Design review of an antibody Fv against an Arthrobacter DUF427 protein

A loop tryptophan, with an arginine and an aspartate directly after it, marks the site addressed on this DUF427 domain-containing protein from Arthrobacter. The site also takes in strands bearing aromatic residues, threonines and glutamines. Every structure and binding effect described here was computed, and none was measured.

Target sequence: MPKAVWNNQVIAESATTVLVEGNHYFPKDSVKEEFFRPSPTQTTCPWKGQAHYVTLEADGKQSVDAGWFYPQPKDAAQNIKDHYAFWRDVVVTD

Starting heavy and light variable domains: VH: QVQLVQSGSELKKPGASVKVSCKASGYTFTDYDMNWVRQAPGQGLEWMGWINTYTGKPTYAQGFTGRFVFSLDTSVSTAYLQISSLKAEDTAVYYCAREYPALDSDPPPFDPLGVWGQGTTVTVSS VL: DIQMTQSPSTLSASVGDRVTITCRASQSIYERLAWYQQKPGKAPKLLIYKATNLQSGVPSRFSGSGSGTEFTLTISSLQPDDFATYYCQQYDRFPLTFGQGTKLEIK

Co-folded model of the target and the binder:
Amino acid sequence: MPKAVWNNQVIAESATTVLVEGNHYFPKDSVKEEFFRPSPTQTTCPWKGQAHYVTLEADGKQSVDAGWFYPQPKDAAQNIKDHYAFWRDVVVTD
Amino acid sequence: QVQLVQSGSELKKPGASVKVSCKASGYTFTDYDMNWVRQAPGQGLEWMGWINTYTGKPTYAQGFTGRFVFSLDTSVSTAYLQISSLKAEDTAVYYCAREYPALDSDPPPFDPLGVWGQGTTVTVSS
Amino acid sequence: DIQMTQSPSTLSASVGDRVTITCRASQSIYERLAWYQQKPGKAPKLLIYKATNLQSGVPSRFSGSGSGTEFTLTISSLQPDDFATYYCQQYDRFPLTFGQGTKLEIK
């Protein structure tokens, strides 16, 4: 079962992730949003659309922009709408 | 074929303004963000910031938040760098550069700069 | 900000030599490092991305290695066309930062 671990805590776990370009996209209802903080960062993907980011925060530690999602994905990426992916110091395992 | 073609070299006096254009072709302009890079004579490369070509929102590196303005005209697939109140230390080559979306790019927030304009030399002489 | 430090600043070498240029990041950038080649009067050219991946059209004598904070660019057998300035650049986080450059000169 795919899960994401940060700061020794499971922050997302789901059997129904979508795998796109080697990234597990976790359904919104499978993530622990209490760890999320807003980020003003947005980047452009030519086929997925505008990526938005979240910063992880817990116990006085931060991982800036360590999660991303596409709130308004392009047509080819509708399957990851309302899903989150993680990188940097987040360990994602199958 | 993907290309970035910049406007020609400029010779300016201190206090003047300059607007460098970067015309893109061979791809959908609003699908890739645009970066600006400065190289002063005999110096290394310095990232100035980038502009989201879909939203039009610029982000400036520290040191470029005052006299430097990034803008777009999406109807002609062109990015602009405007420098006001030119100083001698603004003498440099200015490059536009588009991110290269590597196959298997993971994670997505930033890509390397794979497509570069030819550079525009701005010379500010007193 | 992540500081990128290249060494050496200048390297003298002969055609046929194996040369290595190093780049150190002040914090882990994982594998998100690019190498660029720049000749006088020309725009930089992307050689390597993701620390080790050769850009299309770049000769196989170029290779990259490293992760975290330590990275190297290697040219296995130096050719006349390779005399240029080389820059590393991290693209892990804002602001994007370049190394100061390494000028590779003919000996």
């Amino acid at each position: 079962m795919p899960k994401a671990v940060w700061n020794n805590q499971v922050i997302a776990e789901s059997a129904t992730t979508v795998l796109v370009e080697g990234n597990h996209y976790f359904p919104k209802d499978s993530v622990k949003e209490e760890f999320f903080r807003p980020s003003p960062t947005q980047t452009t993907c030519p086929w997925k659309g505008q990526a938005h980011y979240v910063t992880l925060e817990a116990d006085g530690k931060q991982s800036v922009d360590a999660g991303w999602f596409y709130p308004q994905p392009k047509d080819a990426a509708q399957n990851i709408k309302d899903h989150y992916a993680f990188w940097r110091d987040v360990v994602v395992t199958d | 074929q993907v290309q970035l073609v910049q406007s020609g070299s400029e010779l300016k006096k201190p206090g003047a303004s300059v607007k460098v254009s970067c015309k893109a072709s061979g791809y959908t302009f609003t699908d890739y963000d645009m970066n600006w890079v400065r190289q002063a004579p005999g110096q290394g490369l310095e990232w100035m910031g980038w502009i989201n070509t879909y939203t039009g929102k610029p982000t400036y590196a520290q040191g470029f938040t005052g006299r430097f303005v990034f803008s777009l005209d999406t109807s002609v697939s062109t990015a602009y760098l405007q420098i006001s109140s030119l100083k001698a230390e603004d003498t440099a080559v200015y490059y536009c550069a588009r991110e290269y979306p590597a196959l298997d790019s993971d994670p997505p927030p930033f890509d390397p700069l794979g497509v570069w304009g030819q550079g525009t030399t701005v010379t500010v002489s007193s | 900000d992540i500081q990128m430090t290249q060494s050496p600043s200048t390297l003298s070498a002969s055609v046929g030599d194996r040369v290595t240029i190093t780049c150190r990041a002040s914090q882990s950038i994982y594998e998100r490092l690019a190498w660029y080649q720049q000749k006088p009067g020309k725009a930089p050219k992307l050689l390597i991305y993701k620390a080790t991946n050769l850009q299309s059209g770049v000769p196989s004598r170029f290779s990259g290695s490293g992760s975290g904070t330590e990275f190297t660019l290697t040219i296995s057998s130096l050719q006349p066309d390779d005399f240029a300035t080389y820059y590393c650049q991290q693209y892990d986080r804002f602001p994007l930062t370049f190394g100061q450059g390494t000028k590779l000169e003919i000996k």

Residues are numbered sequentially along each chain, without an antibody numbering scheme. Binder residues are marked heavy or light.

In the starting model, heavy P107, P108 and P109 of CDR-H3 lay against the aromatic patch formed by target Y53, W68 and W87. Heavy CDR-H1 and CDR-H2 met target T43, T44, P46, Q50 and K74, while the light chain covered target W87 through D89. This design served as the first lead.

Round 1. Carrying heavy Y54→L, the binder was predicted to bind worse than the current lead. The CDR-H2 tyrosine had rested against target Q50, and leucine kept that contact. A flat ring may cover the glutamine better than a branched side chain does, although the contacts alone did not explain the loss.

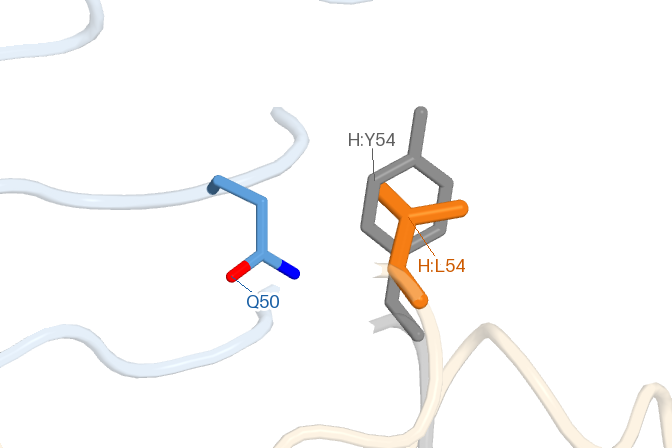
Heavy Y54→L beside target Q50, with the old side chain gray, the new one orange and target residues blue. Only one of the repeated predictions is pictured each time, with dashes for its possible hydrogen bonds; the text goes by what most predictions agree on, which may be fewer bonds.

Round 2. Swapped into the current lead, heavy N52→Y / heavy P107→A / light Y30→A severely impaired predicted binding. Heavy N52 had hydrogen-bonded to target T44 and Q50, and heavy P107 had lain against target W68 and W87. Light Y30 had leaned on target R88 and bonded to the backbone of target D89. The variant could not be placed reliably on the target, and with separate parts of the interface disturbed at once, no single swap could be blamed.

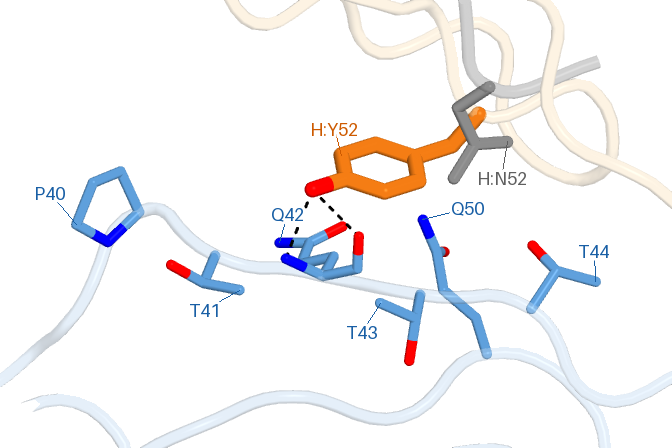
Heavy N52→Y with target P40 through T44 and Q50.

Round 3. For heavy T30→S / light Y30→R, predicted affinity was far lower than for the current lead. Heavy T30 had only grazed target T44, whereas light Y30 had engaged target R88 and D89. Again no dependable pose emerged. The light swap was the likelier cause, since it removed a ring and put positive charge near target R88, but it was not tested alone.

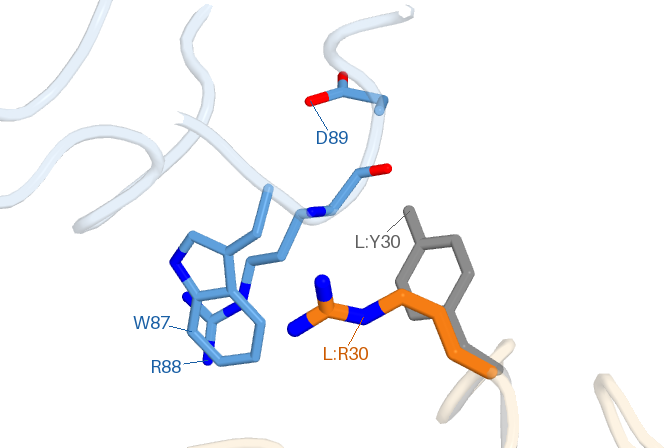
Light Y30→R with target W87, R88 and D89, the variant laid onto the earlier design's pose.

Round 4. With heavy P108→Y applied, binding was expected to be reduced. The proline had touched target W68, and the tyrosine variant had no trustworthy pose. Proline is compact and restricts the backbone, so a large aromatic residue may have crowded the patch or changed the shape of CDR-H3.

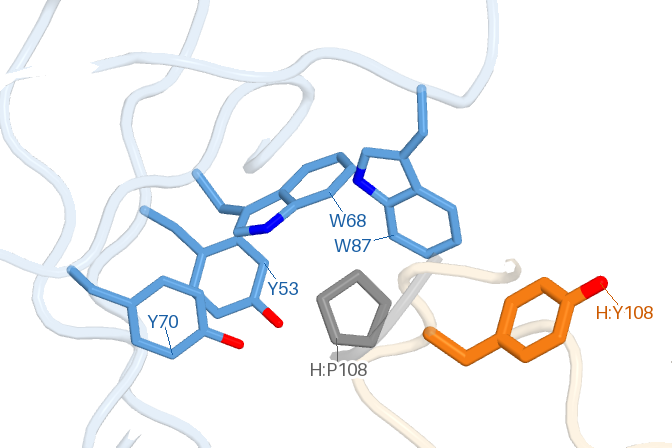
Heavy P108→Y with target Y53, W68, Y70 and W87.

Round 5. Carrying heavy E99→I / light L96→W, the binder was predicted to bind better than the current lead. Heavy E99 had brushed target T44, light L96 had made no lasting target contact, and neither replacement held one. However, heavy F110 now settled against target W87. The more hydrophobic pair may have repositioned CDR-H3 from beneath, though their contributions could not be separated. Both swaps were carried forward.

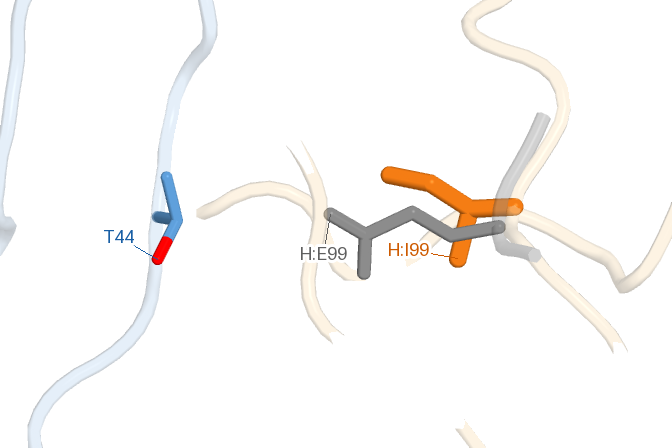
Heavy E99→I near target T44.

Round 6. Introduced into the current lead, heavy P109→G boosted predicted binding. The proline had by then been sitting against target T43, and glycine only skimmed target T43 and T44. Neighboring heavy P108 gained contact with target A51 and Y70, suggesting that a more flexible backbone let it seat more fully. The gain came despite lost hydrogen bonds from heavy D33 to the target T44 backbone and from light Y30 to the target D89 backbone. This variant became the lead.

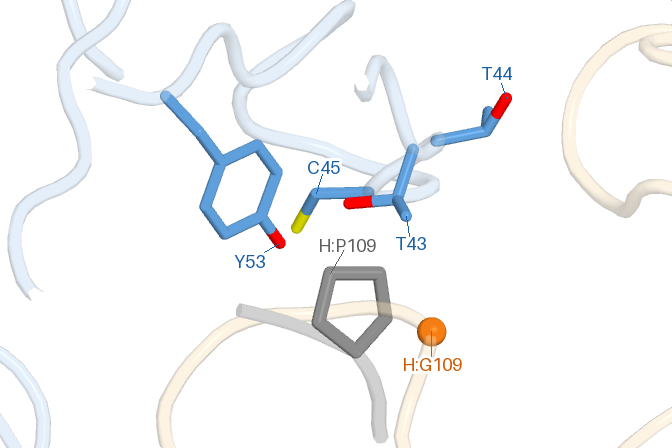
Heavy P109→G with target T43, T44, C45 and Y53.

Round 7. For heavy N52→Y / heavy K57→R / heavy P107→S, modelled affinity fell far below that of the current lead. Heavy Y52 lay against target T44 and Q50 but gave up the asparagine's hydrogen bond to the latter. Heavy R57 bonded to target Q42, where lysine had merely approached target P40. Heavy S107 lost the proline's hold on target Y53, W68 and W87. Nearby, heavy Y54 left target Q50 and heavy P108 left target C45 and A51. The new contacts, including some elsewhere, apparently could not offset these losses.

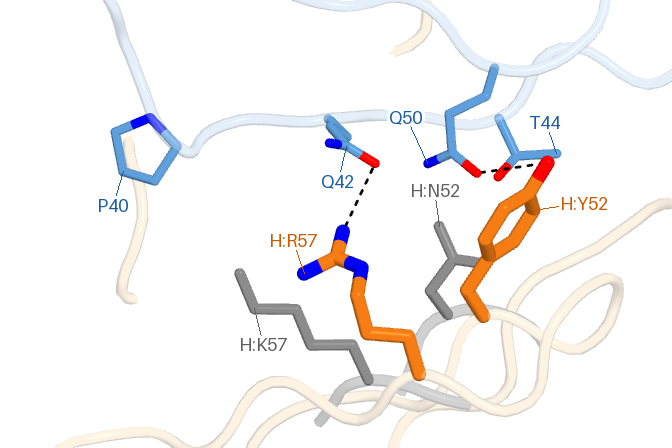
Heavy N52→Y / heavy K57→R with target P40, Q42, T44 and Q50.

Round 8. With heavy P108→L / heavy F110→W / light Y30→H applied, predicted binding was sharply reduced. Heavy P108 had nestled among target T44, C45, A51 and Y70, its backbone hydrogen-bonded to target T43 and Y53. Heavy F110 had contacted target Y53 and W87, and light Y30 had contacted target R88. The variant's placement was too uncertain to give new contacts. Larger residues may not have fitted the snug CDR-H3 positions, but the light swap could also have contributed.

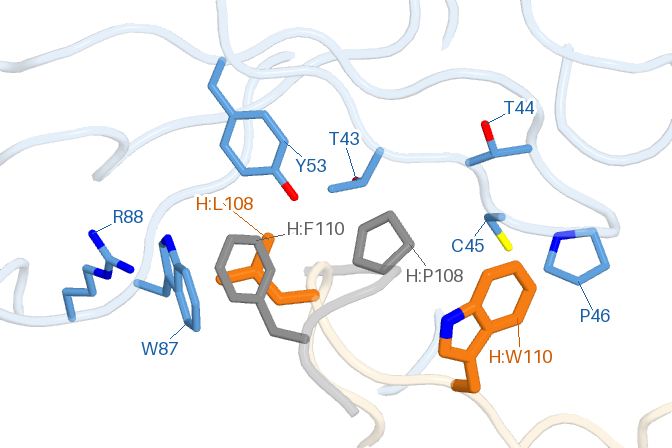
Heavy P108→L / heavy F110→W with target T43 through P46, Y53, W87 and R88.

Round 9. Carrying heavy D31→Y / light R32→E, the binder was expected to bind worse than the current lead. Heavy Y31 still touched target P46 but could not keep the aspartate's salt bridge to target K74. Light R32 had lain against target W87, close to the like-charged target R88. Glutamate removed that repulsion, yet it made no persistent target contact, and heavy P108 also lost target Y70. The salt bridge, the arginine's contact with the tryptophan, or both probably outweighed any relief of repulsion.

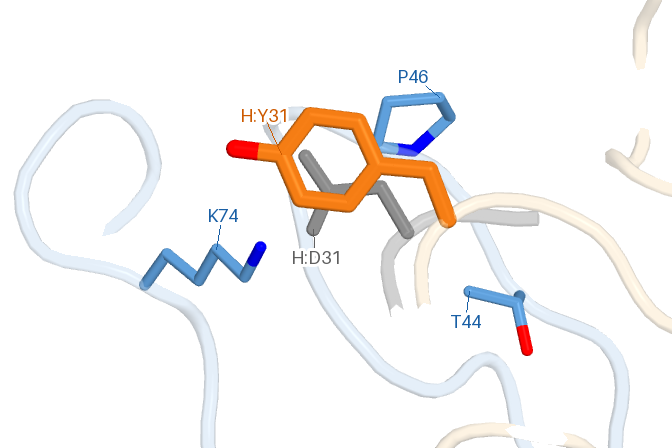
Heavy D31→Y with target T44, P46 and K74.

Round 10. Placed in the current lead, heavy P107→L impaired predicted binding. Proline had spanned target Y53, W68 and W87, while leucine reached only the last. Heavy P108 picked up target W68, heavy D33 regained the target T44 backbone, and the heavy D106 backbone bonded to target N23, without making up the difference. This isolated swap suggested that the aromatic patch favors proline's ring shape and rigidity beyond simple hydrophobicity.

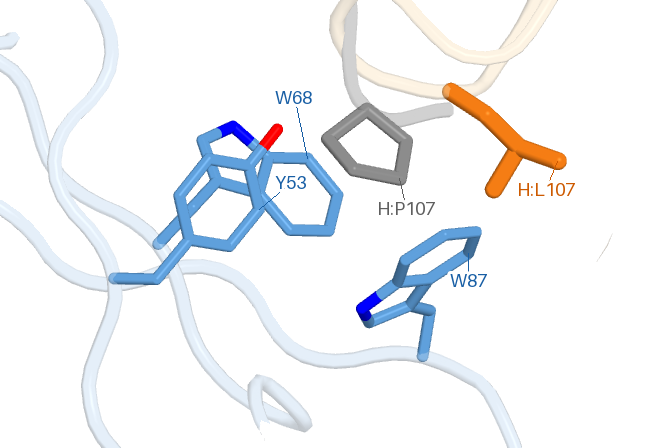
Heavy P107→L with target Y53, W68 and W87.

Round 11. For heavy D106→Y / heavy F110→L, computed affinity was lower than for the current lead. Heavy D106 had hydrogen-bonded to target N23 and touched target W68, but tyrosine went to target W87 instead. Heavy L110 kept target Y53 and W87 and added target T43. Heavy P108 reached target K48 but lost target A51 and its backbone bond to target Y53. A less well seated loop was a plausible cause, even though heavy D33 recovered its bond to the target T44 backbone.

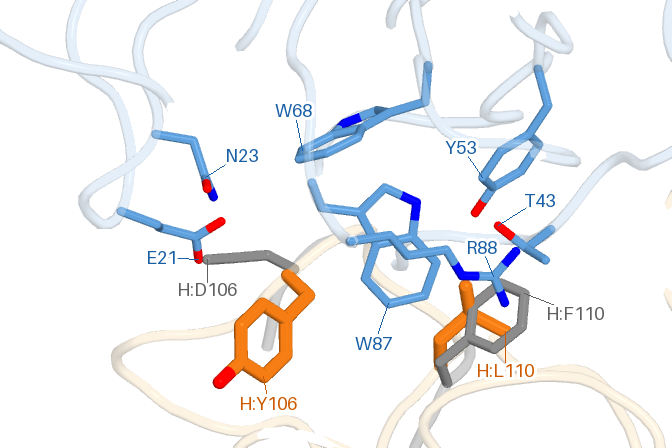
Heavy D106→Y / heavy F110→L with target E21, N23, T43, Y53, W68, W87 and R88.

Round 12. With heavy D31→Y / heavy N52→T / heavy G109→P applied, binding was predicted to be greatly reduced. The salt bridge to target K74 disappeared again. The shorter heavy T52 made no hydrogen bond to target Q50, and heavy Y54 lost that residue too. Heavy P109 returned to target T43, and although light Y30 regained the target D89 backbone, heavy P108 withdrew from target A51 and Y70. That mirrored round 6 and supported the inference that glycine helped its neighbor fit.

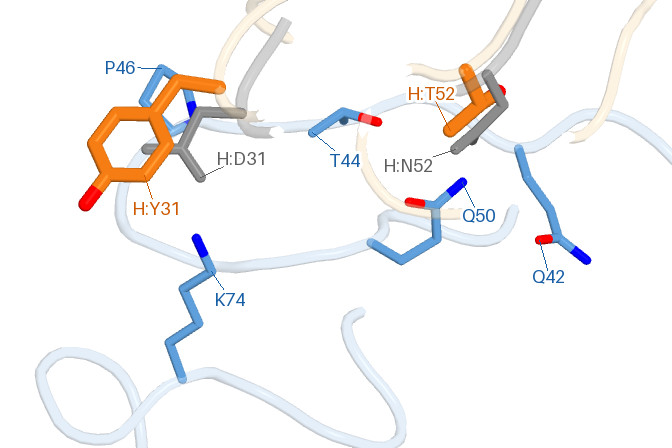
Heavy D31→Y / heavy N52→T with target Q42, T44, P46, Q50 and K74.

Round 13. Carrying heavy Y54→F / heavy P101→A / heavy D111→G, the binder was predicted to bind better than the current lead. Phenylalanine kept a ring against target Q50, so the tyrosine hydroxyl appeared dispensable. Heavy positions 101 and 111 made no stable target contact before or after. Heavy D33 regained the target T44 backbone, and heavy N52 added hydrogen bonds to target T44 and the target Q42 backbone. A looser CDR-H3 may have let these neighboring loops settle, but no swap could be credited individually. All three were carried forward.

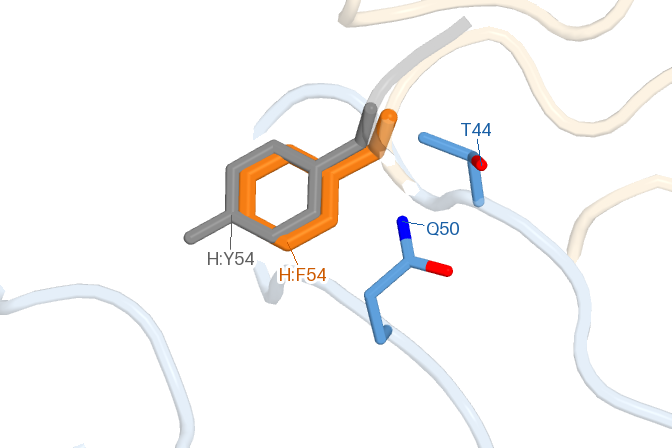
Heavy Y54→F with target T44 and Q50.

Round 14. Swapped into the current lead, heavy A102→S left predicted binding about the same. Neither side chain at this CDR-H3 position stayed in contact with the target, so the added hydroxyl presumably had little to act on. The lead kept alanine.

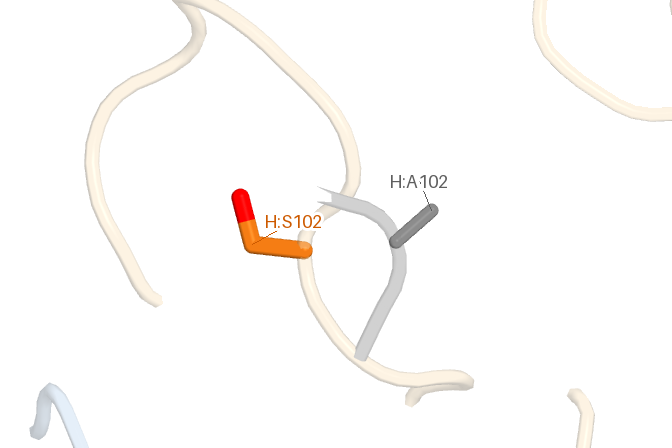
Heavy A102→S, with no target residue close enough to be drawn.

Round 15. For heavy N52→D / heavy L103→I / heavy D104→S, predicted affinity was far lower than for the current lead. Heavy positions 103 and 104 only skirted target E21 in either version. Heavy D52 kept a hydrogen bond to target Q50 but lost those to target T44 and the target Q42 backbone. Aspartate lacks the amide NH2 needed to donate to a backbone carbonyl, making it the likeliest, though unisolated, cause. Heavy D33 also lost the target T44 backbone, heavy W50 left target T43, and heavy P108 left target Y70.

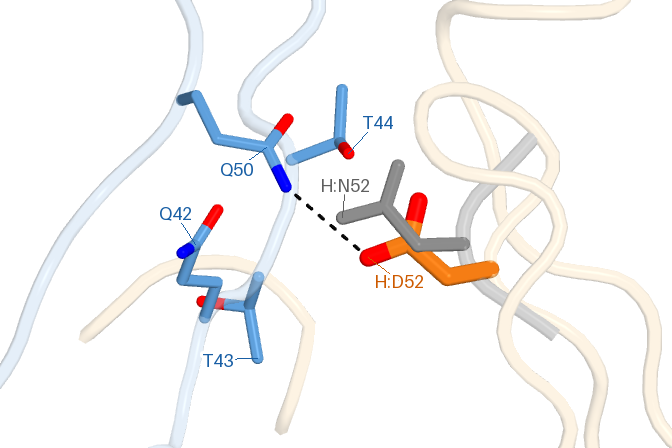
Heavy N52→D with target Q42, T43, T44 and Q50.

The best design overall came from round 13. It had a confidently modelled interface and was predicted to bind far better than the start. It carried heavy Y54→F / E99→I / P101→A / P109→G / D111→G and light L96→W.

Final sequences: VH: QVQLVQSGSELKKPGASVKVSCKASGYTFTDYDMNWVRQAPGQGLEWMGWINTFTGKPTYAQGFTGRFVFSLDTSVSTAYLQISSLKAEDTAVYYCARIYAALDSDPPGFGPLGVWGQGTTVTVSS VL: DIQMTQSPSTLSASVGDRVTITCRASQSIYERLAWYQQKPGKAPKLLIYKATNLQSGVPSRFSGSGSGTEFTLTISSLQPDDFATYYCQQYDRFPWTFGQGTKLEIK

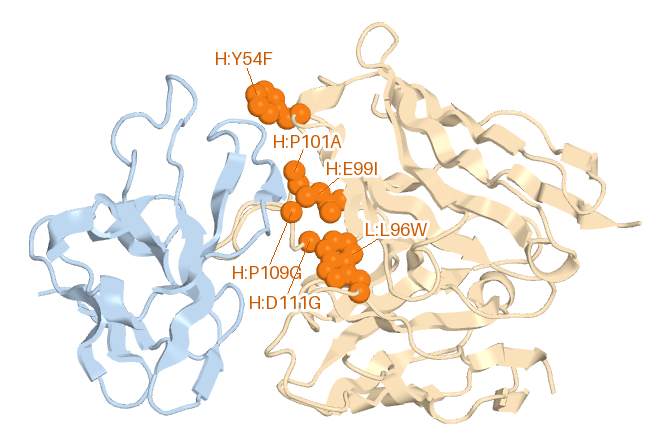
The whole final complex, with the target pale blue, the binder pale orange and side chains that differ from the start as orange spheres.

For this target, the predictions favored compact rings against the aromatic patch: heavy P107 on target Y53, W68 and W87, and heavy P108 among target T44, C45, A51 and Y70. Flexible heavy G109 followed, with heavy F110 against target Y53 and W87. Along target Q42 through T44 and Q50, they favored hydrogen bonding from heavy D33 and N52, flanked by aromatic residues at heavy 50 and 54. They also favored an acid at heavy 31 for target K74, and light Y30, R32 and D92 around target W87 through D89.

The predictions disfavored bulkier residues at heavy 107 or 108 and leucine at heavy 54. Every variant that replaced heavy N52 or light Y30 fared far worse, though always with other swaps present. The predicted gains came mostly from swaps beside or behind the main contacts, which appeared to help existing side chains fit the target.